Changing a minibinder against a Delftia minor tail protein

The target is a minor tail protein from Delftia: MSSMEMVISSDLVRARAEIAALNQSLAAARVEIATVDNRVQWVGGQVANTGAVKSVQRGVVSMSGETTSGSNPVIVNVSPVTMERASLHFIGGAAFVSNGYGRFAYAKLINSSQIQFDWGNQIINATNILVSWELVEYK

The starting binder is: GDEEFEYDEYTYVFVDDNGYMEINAKSEDEEKAVVLHVEPEKDADGNIIYPELFLNKGVKVPDDPDQYYPMTMESGKMENITIEEAVAIVKAEL

Predicted starting complex, target first:
């Protein structure tokens, strides 16, 4: 291999390394953009429920923690709402800590008149965990 | 099967067989916690989609190191979230 061929080969190796580094940076940037896009879509969904208030329902649910795996949802009956015009919020409550991690219940409307509260996969060794909720329906 | 792993020292990820995702994160000082629950659905063709997520944020209760109070729970619509994107959302909320 001539000296010129060796120099060209070395430049090609360096160029490939630079291209690989750029591709890695591009992949990281694409993840960051997708993250921002997902947050914008999430905020957009929150804004869509900004019409005049039609009704507000509030309550407190008492939940028990799970000591074993498996879902143990709590169902709360509410006056019927139009689901696509309703927003569900927590306005207070307790959570547990395990090694600094929070253990939070979450909730969703499963139909026009029922809220489901659930721990998901979280294991919590406690009883009488109170969650204060608010269901707002918009016109 | 179900998968559960430490994403990093302050972040835990759970994913079940149905695609449900649960991302748990804490701040380094353990004063803040965030949990994201990501609910899967199936479209008309049977593909898993992620139309809804639920974000809970809490701060440590003074003089009670074992409890947080939830400050908020918010739900939102989203499309095609990955584990890495879900973790990024959680980290941004700490």
């Amino acid at each position: 291999m001539s000296s010129m061929e060796m120099v060209i080969s070395s430049d090609l190796v360096r160029a490939r390394a630079e291209i690989a580094a750029l591709n890695q940076s591009l992949a990281a940037a694409r993840v960051e953009i997708a993250t921002v896009d997902n947050r914008v879509q999430w905020v957009g969904g929150q804004v869509a429920n900004t019409g005049a208030v039609k009704s507000v329902q509030r309550g407190v649910v008492s939940m028990s923690g799970e000591t074993t795996s498996g879902s143990n949802p709590v169902i709360v009956n509410v006056s019927p709402v139009t689901m696509e015009r309703a927003s569900l919020h927590f306005i207070g409550g307790a959570a547990f800590v395990s090694n600094g991690y929070g253990r939070f219940a979450y909730a969703k409307l499963i139909n026009s008149s029922q809220i489901q509260f659930d721990w998901g996969n979280q294991i919590i060794n406690a009883t009488n965990i109170l969650v204060s909720w608010e269901l707002v329906e918009y016109k | 099967g179900d998968e559960e792993f430490e994403y990093d020292e302050y972040t835990y990820v759970f994913v079940d067989d149905n695609g449900y995702m649960e991302i748990n994160a804490k701040s380094e000082d353990e004063e803040k916690a965030v949990v994201l629950h990501v609910e899967p659905e199936k479209d008309a063709d049977g593909n898993i989609i992620y139309p809804e997520l639920f974000l809970n944020k809490g701060v440590k209760v003074p003089d009670d190191p074992d409890q947080y109070y939830p400050m908020t729970m918010e739900s939102g619509k989203m499309e095609n979230i990955t584990i890495e994107e879900a973790v990024a959302i959680v980290k941004a909320e700490l």

Every structure and binding outcome here is computed, not measured.

The first mutant is Lys26Met/Val35Ile. Binder Lys26 hydrogen-bonds to the backbone of target Asn99 and lies against Gly100 and Tyr101, while binder Val35 touches target Phe104. Relative to the starting design, which is the template until a mutant improves on it, the pair lowers predicted affinity. Met26 touches target Val97 and Gly100 but loses the hydrogen bond, and Ile35 still meets Phe104. The lost bond may explain the drop.

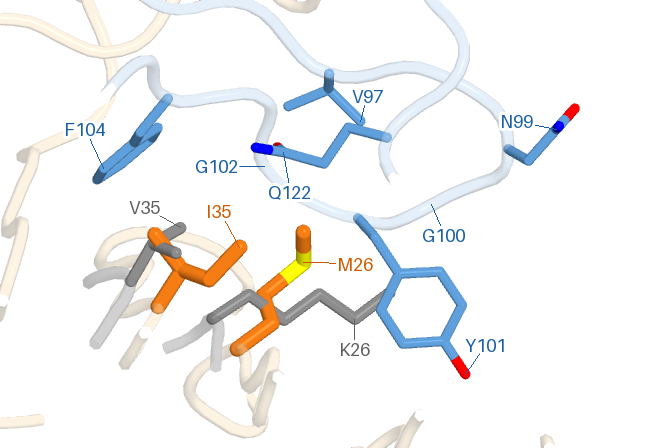
Lys26Met/Val35Ile near target Asn99, Gly100 and Phe104, with old side chains gray, new ones orange and target residues blue. These views use one predicted model apiece and draw its polar contacts as dashes; the description keeps to bonds found in a majority of the models.

In Phe14Tyr/Glu93Asp, the original phenylalanine rests on target Asn121 and the glutamate forms a salt bridge with target Arg39. The predicted effect is to leave binding about as it is, so the template stays. Both contacts survive, probably because tyrosine keeps the ring and aspartate the negative charge.

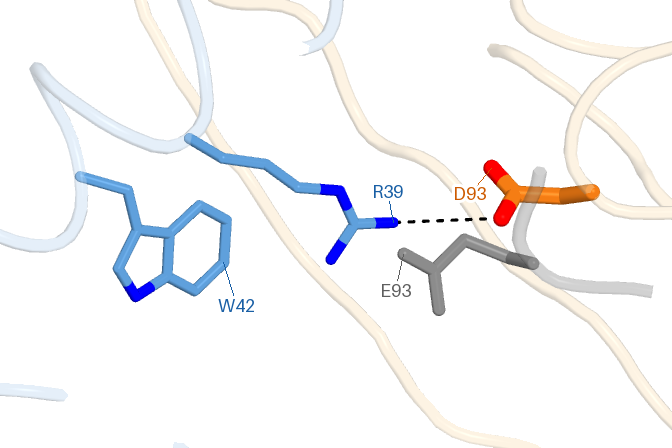
Glu93Asp beside target Arg39 and Trp42.

Phe14Tyr/Pro65Phe again changes the ring on target Asn121, along with a loop proline that grazes target Val97. The call on predicted binding is strongly unfavorable, and no reliable complex emerges. Since Phe14Tyr is tolerated in the previous mutant, suspicion falls on Pro65Phe, which removes a backbone constraint and adds bulk.

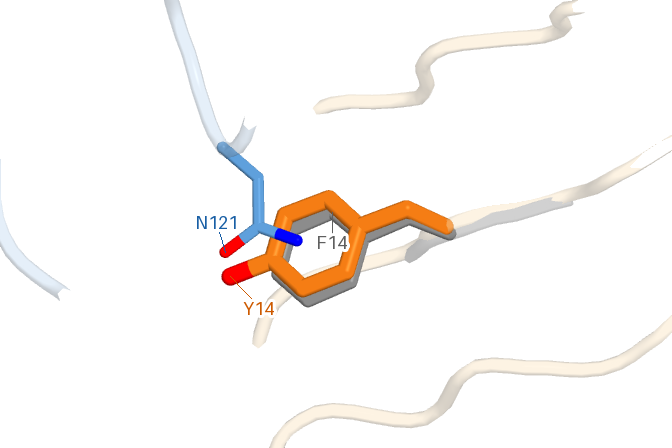
Phe14Tyr laid onto the template's pose, beside target Asn121.

Asn56Tyr/Glu84Leu replaces an asparagine that touches target Phe104 and hydrogen-bonds to the backbone of Ala105, plus a helix glutamate that skims target Val31. Against the template, predicted affinity falls sharply. The binder cannot be placed with confidence, but a tyrosine may well be too large where a small amide reaches the target's backbone.

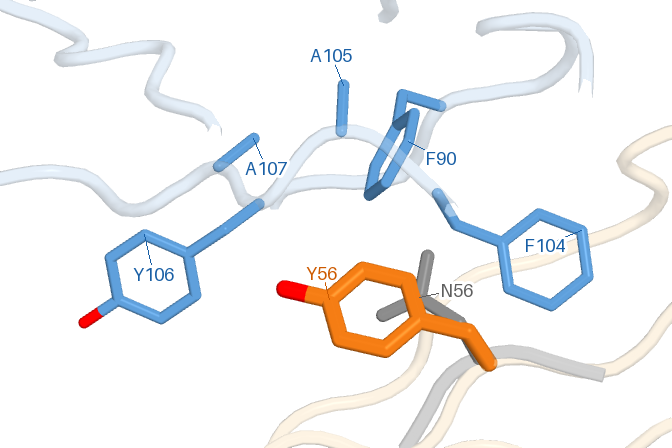
Asn56Tyr among target Phe90, Phe104 and Ala105.

His37Leu/Lys57Arg alters a histidine lying against target Tyr106 and a lysine at the fringe of target Phe104. Its modelled effect is to weaken binding greatly, leaving no dependable structure. Losing the polar histidine ring is the more drastic chemical change, though either substitution could be responsible.

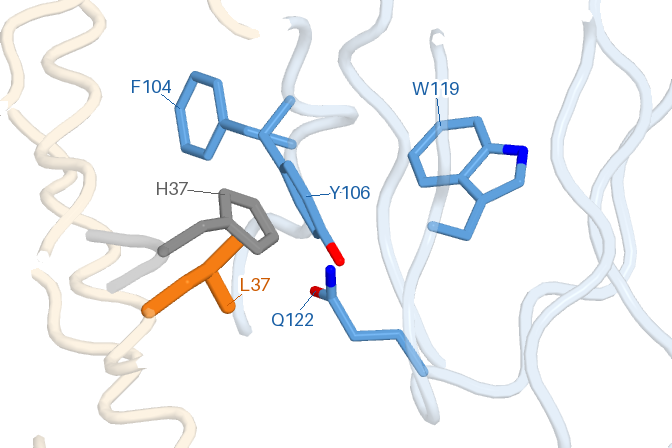
His37Leu near target Tyr106, Trp119 and Gln122.

Tyr10Leu/Pro70Ser changes two binder residues that only brush the target, at Tyr101 and Gly93 respectively. The predicted verdict is neutral, and neither is kept. Leu10 has no lasting contact, and Ser70 stays marginal. Binder Met71 gains a backbone hydrogen bond with target Gly93 while binder Lys26 loses its bond to target Asn99, so gains and losses may cancel.

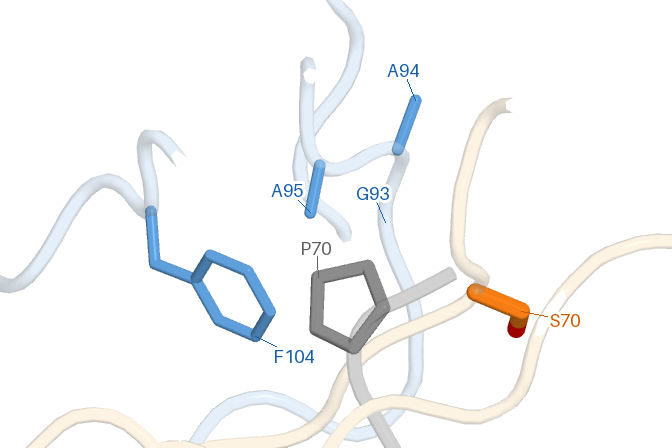
Pro70Ser alongside target Gly93, Ala94 and Ala95.

Tyr20Gln/His37Phe replaces a tyrosine in faint contact with target Tyr106, Gly120 and Asn121, and the histidine resting on that same Tyr106. Compared with the template, the mutant has far lower predicted affinity and no trustworthy pose. Both leucine and phenylalanine at binder position 37 now accompany large losses, hinting that a hydrophobic group cannot stand in for histidine, although neither is tested alone.

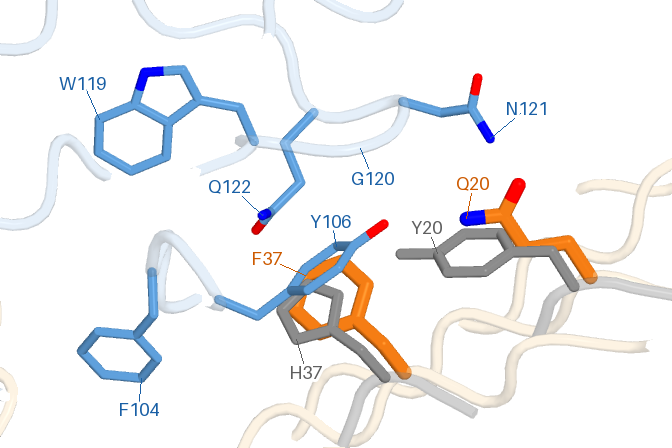
Tyr20Gln/His37Phe near target Tyr106, Gly120 and Asn121.

In Phe14Ile/Glu74Ala, the outgoing residues lean on target Asn121 and Trp42 respectively. The pair is expected to weaken binding severely, and the binder's position becomes uncertain. Exchanging a flat ring for a branched chain and trimming glutamate to a methyl group could each remove useful contact surface.

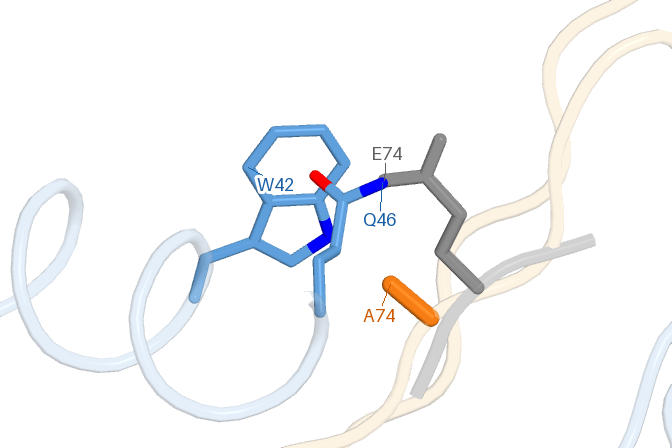
Glu74Ala beside target Trp42 and Gln46.

Ala33Leu/Glu39Arg changes an alanine against target Phe104 and a glutamate that hydrogen-bonds to target Tyr106 and forms a salt bridge with Lys108. The computed call is strongly unfavorable, with no credible complex to inspect. Arginine would put a positive charge near the target lysine, and leucine may crowd Phe104.

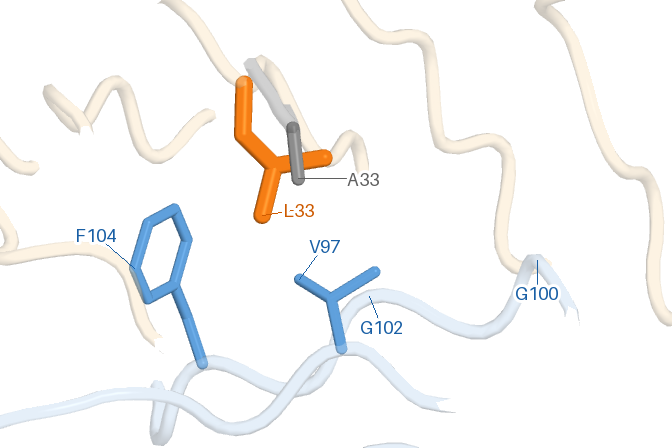
Ala33Leu among target Val97, Gly102 and Phe104.

Val35Gln/Tyr69Phe replaces the valine on target Phe104 and a tyrosine that just reaches target Gly93 and Ala94. With the template as the baseline, it raises predicted affinity, and this mutant becomes the template. Gln35 keeps the Phe104 contact and adds hydrogen bonds to that residue's backbone and to target Gln122. Phe69 settles against target Gly92 and Gly93, and binder Met78 gains contact with target Trp42. Glutamine's amide plausibly satisfies polar groups that valine cannot, but both substitutions may contribute.

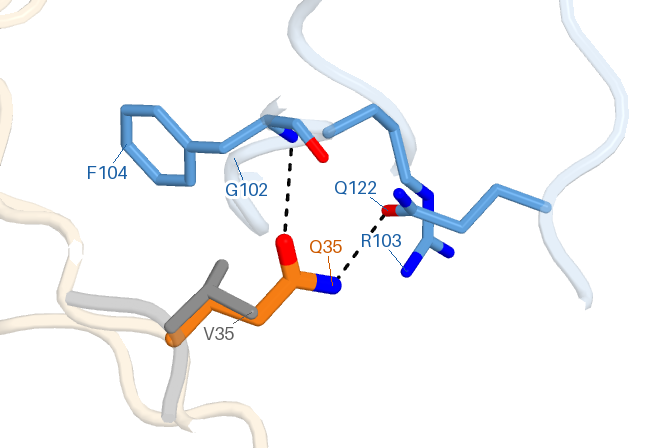
Val35Gln beside target Phe104 and Gln122.

Tyr12Asn/Gln35Lys changes a tyrosine lying on target Tyr101 and the new glutamine bonded to target Phe104 and Gln122. Its predicted effect is to weaken binding greatly, and no reliable pose remains. Asparagine lacks the aromatic surface, and lysine can donate hydrogen bonds but cannot accept them as glutamine does. Either loss could matter.

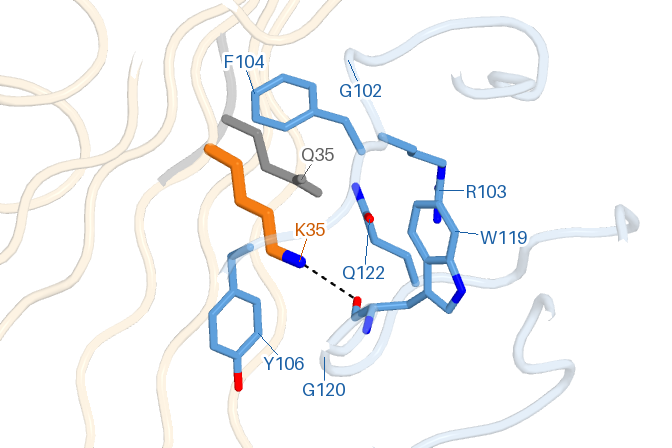
Gln35Lys near target Arg103, Phe104 and Gln122.

Lys26Ile/Gln35Val removes the lysine that holds the target's Asn99 to Tyr101 loop and reverts the glutamine that bonds to target Phe104 and Gln122. The verdict on predicted binding is strongly unfavorable. Ile26 touches only target Gly100, and Val35 meets target Gly102 and Phe104. Neither side chain can form hydrogen bonds, which supports the idea that polar contacts matter along this loop.

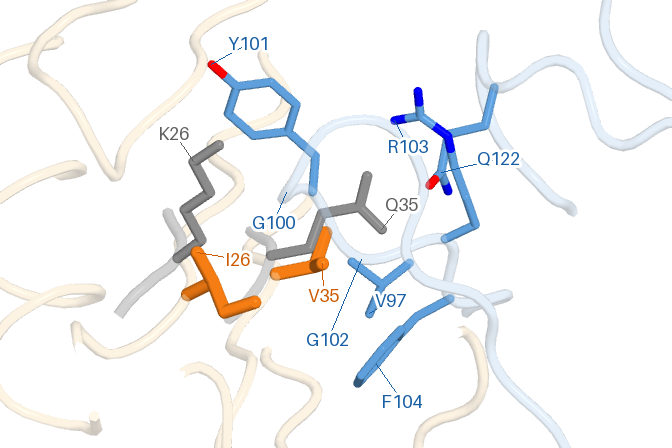
Lys26Ile/Gln35Val with target Gly100, Gly102, Phe104 and Gln122.

Gln35Lys/Glu93Phe replaces the same glutamine and the glutamate paired with target Arg39. Relative to the template, predicted affinity drops steeply, and the complex is too uncertain to interpret. Phenylalanine cannot keep the salt bridge, but a second large loss involving Lys35 suggests that a positive charge suits this spot poorly.

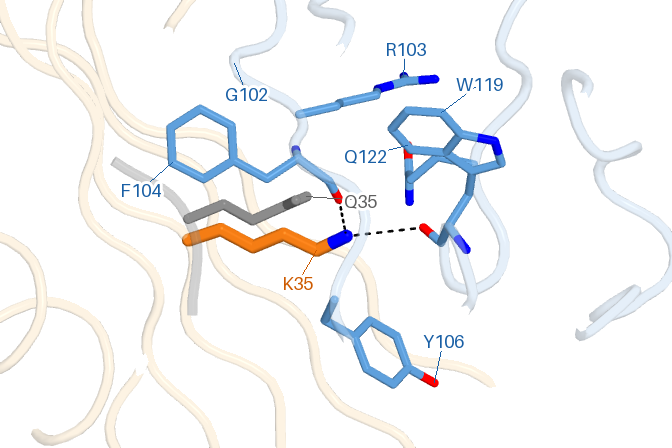
Gln35Lys among target Phe104, Tyr106 and Gln122.

Lys26Tyr/Ala33Tyr puts rings in place of the lysine bonded to target Asn99 and the alanine on target Phe104. The modelled result is much weaker binding, without a dependable pose. As with leucine earlier, binder position 33 may lack room for a large side chain, though losing Lys26 could also account for it.

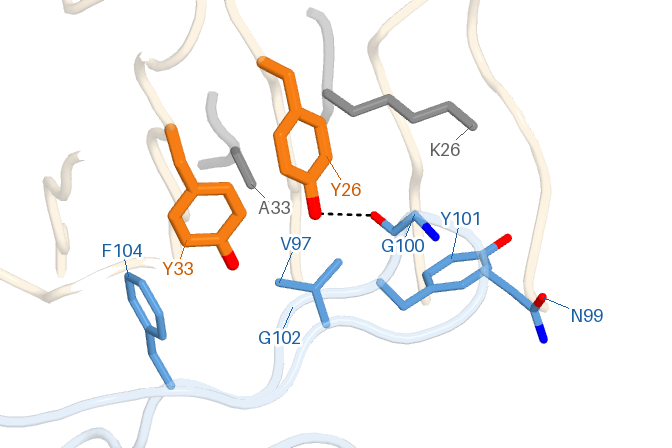
Lys26Tyr/Ala33Tyr near target Asn99, Tyr101 and Phe104.

Pro51Tyr/Pro70Ala replaces two binder prolines. Pro51 has no persistent target contact, while Pro70 in this template rests on target Gly93, Ala94 and Phe104. The predicted call is favorable, and the mutant becomes the template. Tyr51 makes no lasting contact either, and Ala70 only grazes Gly93, so their own contacts do not explain the gain. Elsewhere, binder Tyr12 gains a hydrogen bond to target Arg103, and binder Ala33 reaches target Tyr101. Binder Gln67 takes over from Asp66 in backbone pairing with target Val97, while some other hydrogen bonds disappear. Proline lacks a backbone NH and fits strands poorly, so removing it may let the binder's strands settle differently.

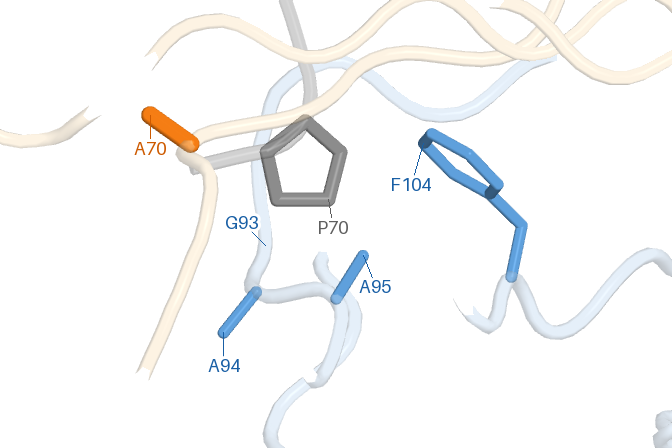
Pro70Ala alongside target Gly93, Ala94 and Phe104.

Lys26Arg/Leu53Gln changes the lysine bonded to target Asn99 and a leucine against target Trp42. Against the updated template, it lowers predicted affinity. Arg26 still touches target Gly100 and Tyr101 but loses the hydrogen bond, and Gln53 no longer holds Trp42. Positive charge alone may be insufficient at position 26, or the tryptophan may need a nonpolar partner.

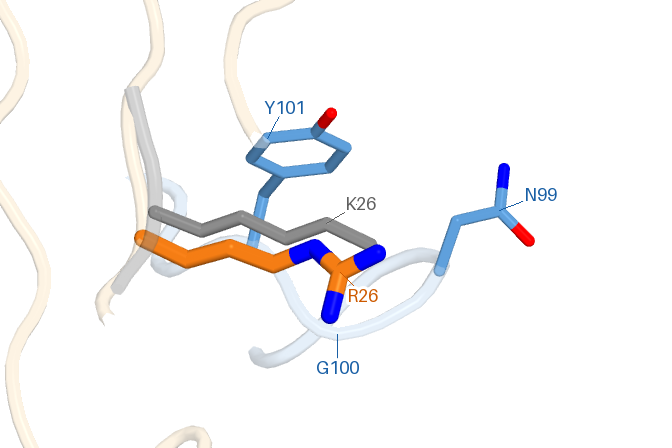
Lys26Arg beside target Asn99, Gly100 and Tyr101.

Leu55Phe/Met73Arg replaces another leucine on target Trp42 and a methionine that lies against target His89, Phe90 and Tyr106, pairing backbones with Phe90. The expected effect is to weaken binding greatly. The binder shifts, Phe55 finds no steady partner, and Arg73 hydrogen-bonds to the backbone of target Phe90 and Gly92 while giving up His89 and Tyr106. A charged group probably suits this aromatic patch poorly, and the larger Phe55 may add to the displacement.

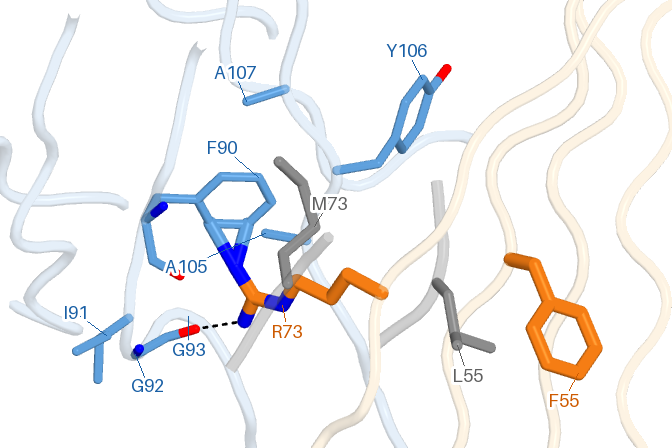
Leu55Phe/Met73Arg with target Phe90, Gly92 and Tyr106.

Phe14Tyr/Met71Phe changes the ring on target Asn121 and a methionine nestled among target Phe90, Gly93, Ala94, Ala95, Phe104 and Val131, with a backbone hydrogen bond to Gly93. The computed verdict is unfavorable. Tyr14 adds a hydrogen bond to Asn121, but Phe71 merely skims target Ile91 and Gly92. Given the earlier tolerance of Phe14Tyr, the likelier cause is that a rigid ring cannot fit where flexible methionine does.

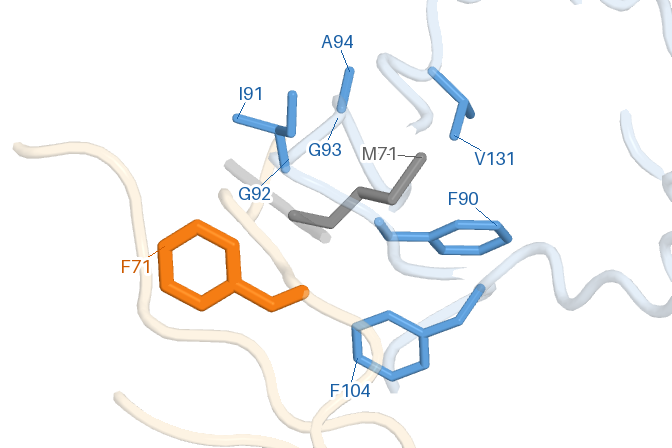
Met71Phe among target Phe90, Gly93, Phe104 and Val131.

Glu39Asp/Glu52Lys alters the glutamate that engages target Tyr106 and Lys108, and another that only brushes Lys108. With the template as the baseline, predicted affinity stays about level, and the mutant is not adopted. Asp39 keeps the salt bridge but loses Tyr106, while Lys52 brings a like charge near Lys108. Retaining the salt bridge may be enough here.

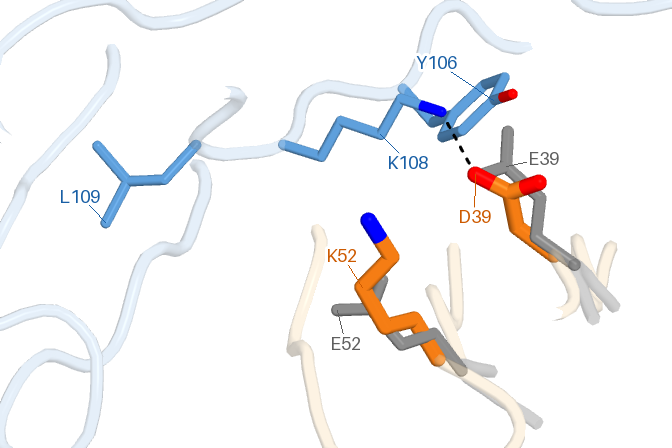
Glu39Asp/Glu52Lys beside target Tyr106 and Lys108.

The best design overall carries Val35Gln/Pro51Tyr/Tyr69Phe/Pro70Ala and is predicted to bind far better than the start. Its sequence is: GDEEFEYDEYTYVFVDDNGYMEINAKSEDEEKAVQLHVEPEKDADGNIIYYELFLNKGVKVPDDPDQYFAMTMESGKMENITIEEAVAIVKAEL

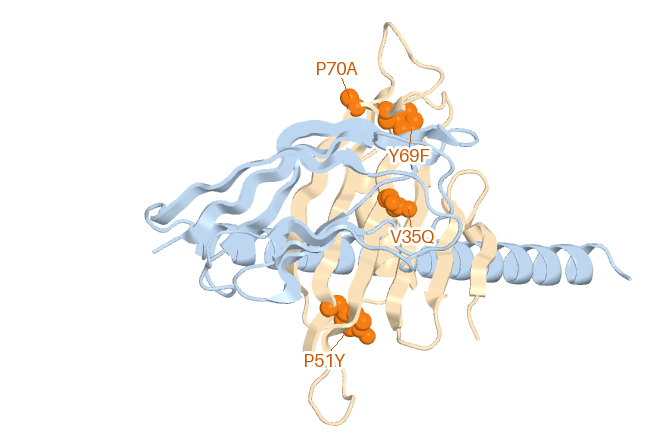
The whole final complex, with the target pale blue, the binder pale orange and side chains that differ from the start as orange spheres.

The predictions favor a binder that pairs its backbone with the target strand running from Phe90 to Val97, here through binder Gln67, Phe69, Met71 and Met73. Flexible, nonpolar side chains appear to suit positions 71 and 73. Replacing the strand prolines at 51 and 70 is favored as a pair.

Along the target's Asn99 to Ala105 loop and nearby Gln122, the predictions favor well-placed hydrogen bonds from binder Tyr12, Lys26, Gln35 and Asn56, with a small residue at 33. They also favor histidine at 37 against target Tyr106, an aromatic ring at 14 against target Asn121, an acid at 39 facing target Lys108, and leucines at 53 and 55 on target Trp42.

The changes to avoid appear to be bulk at binder positions 33, 56 and 65, a ring at 71, positive charge at 35, 39 or 73, and nonpolar replacements at 26, 35 or 37. Because every mutant carries two substitutions, each of these single-position preferences remains an inference.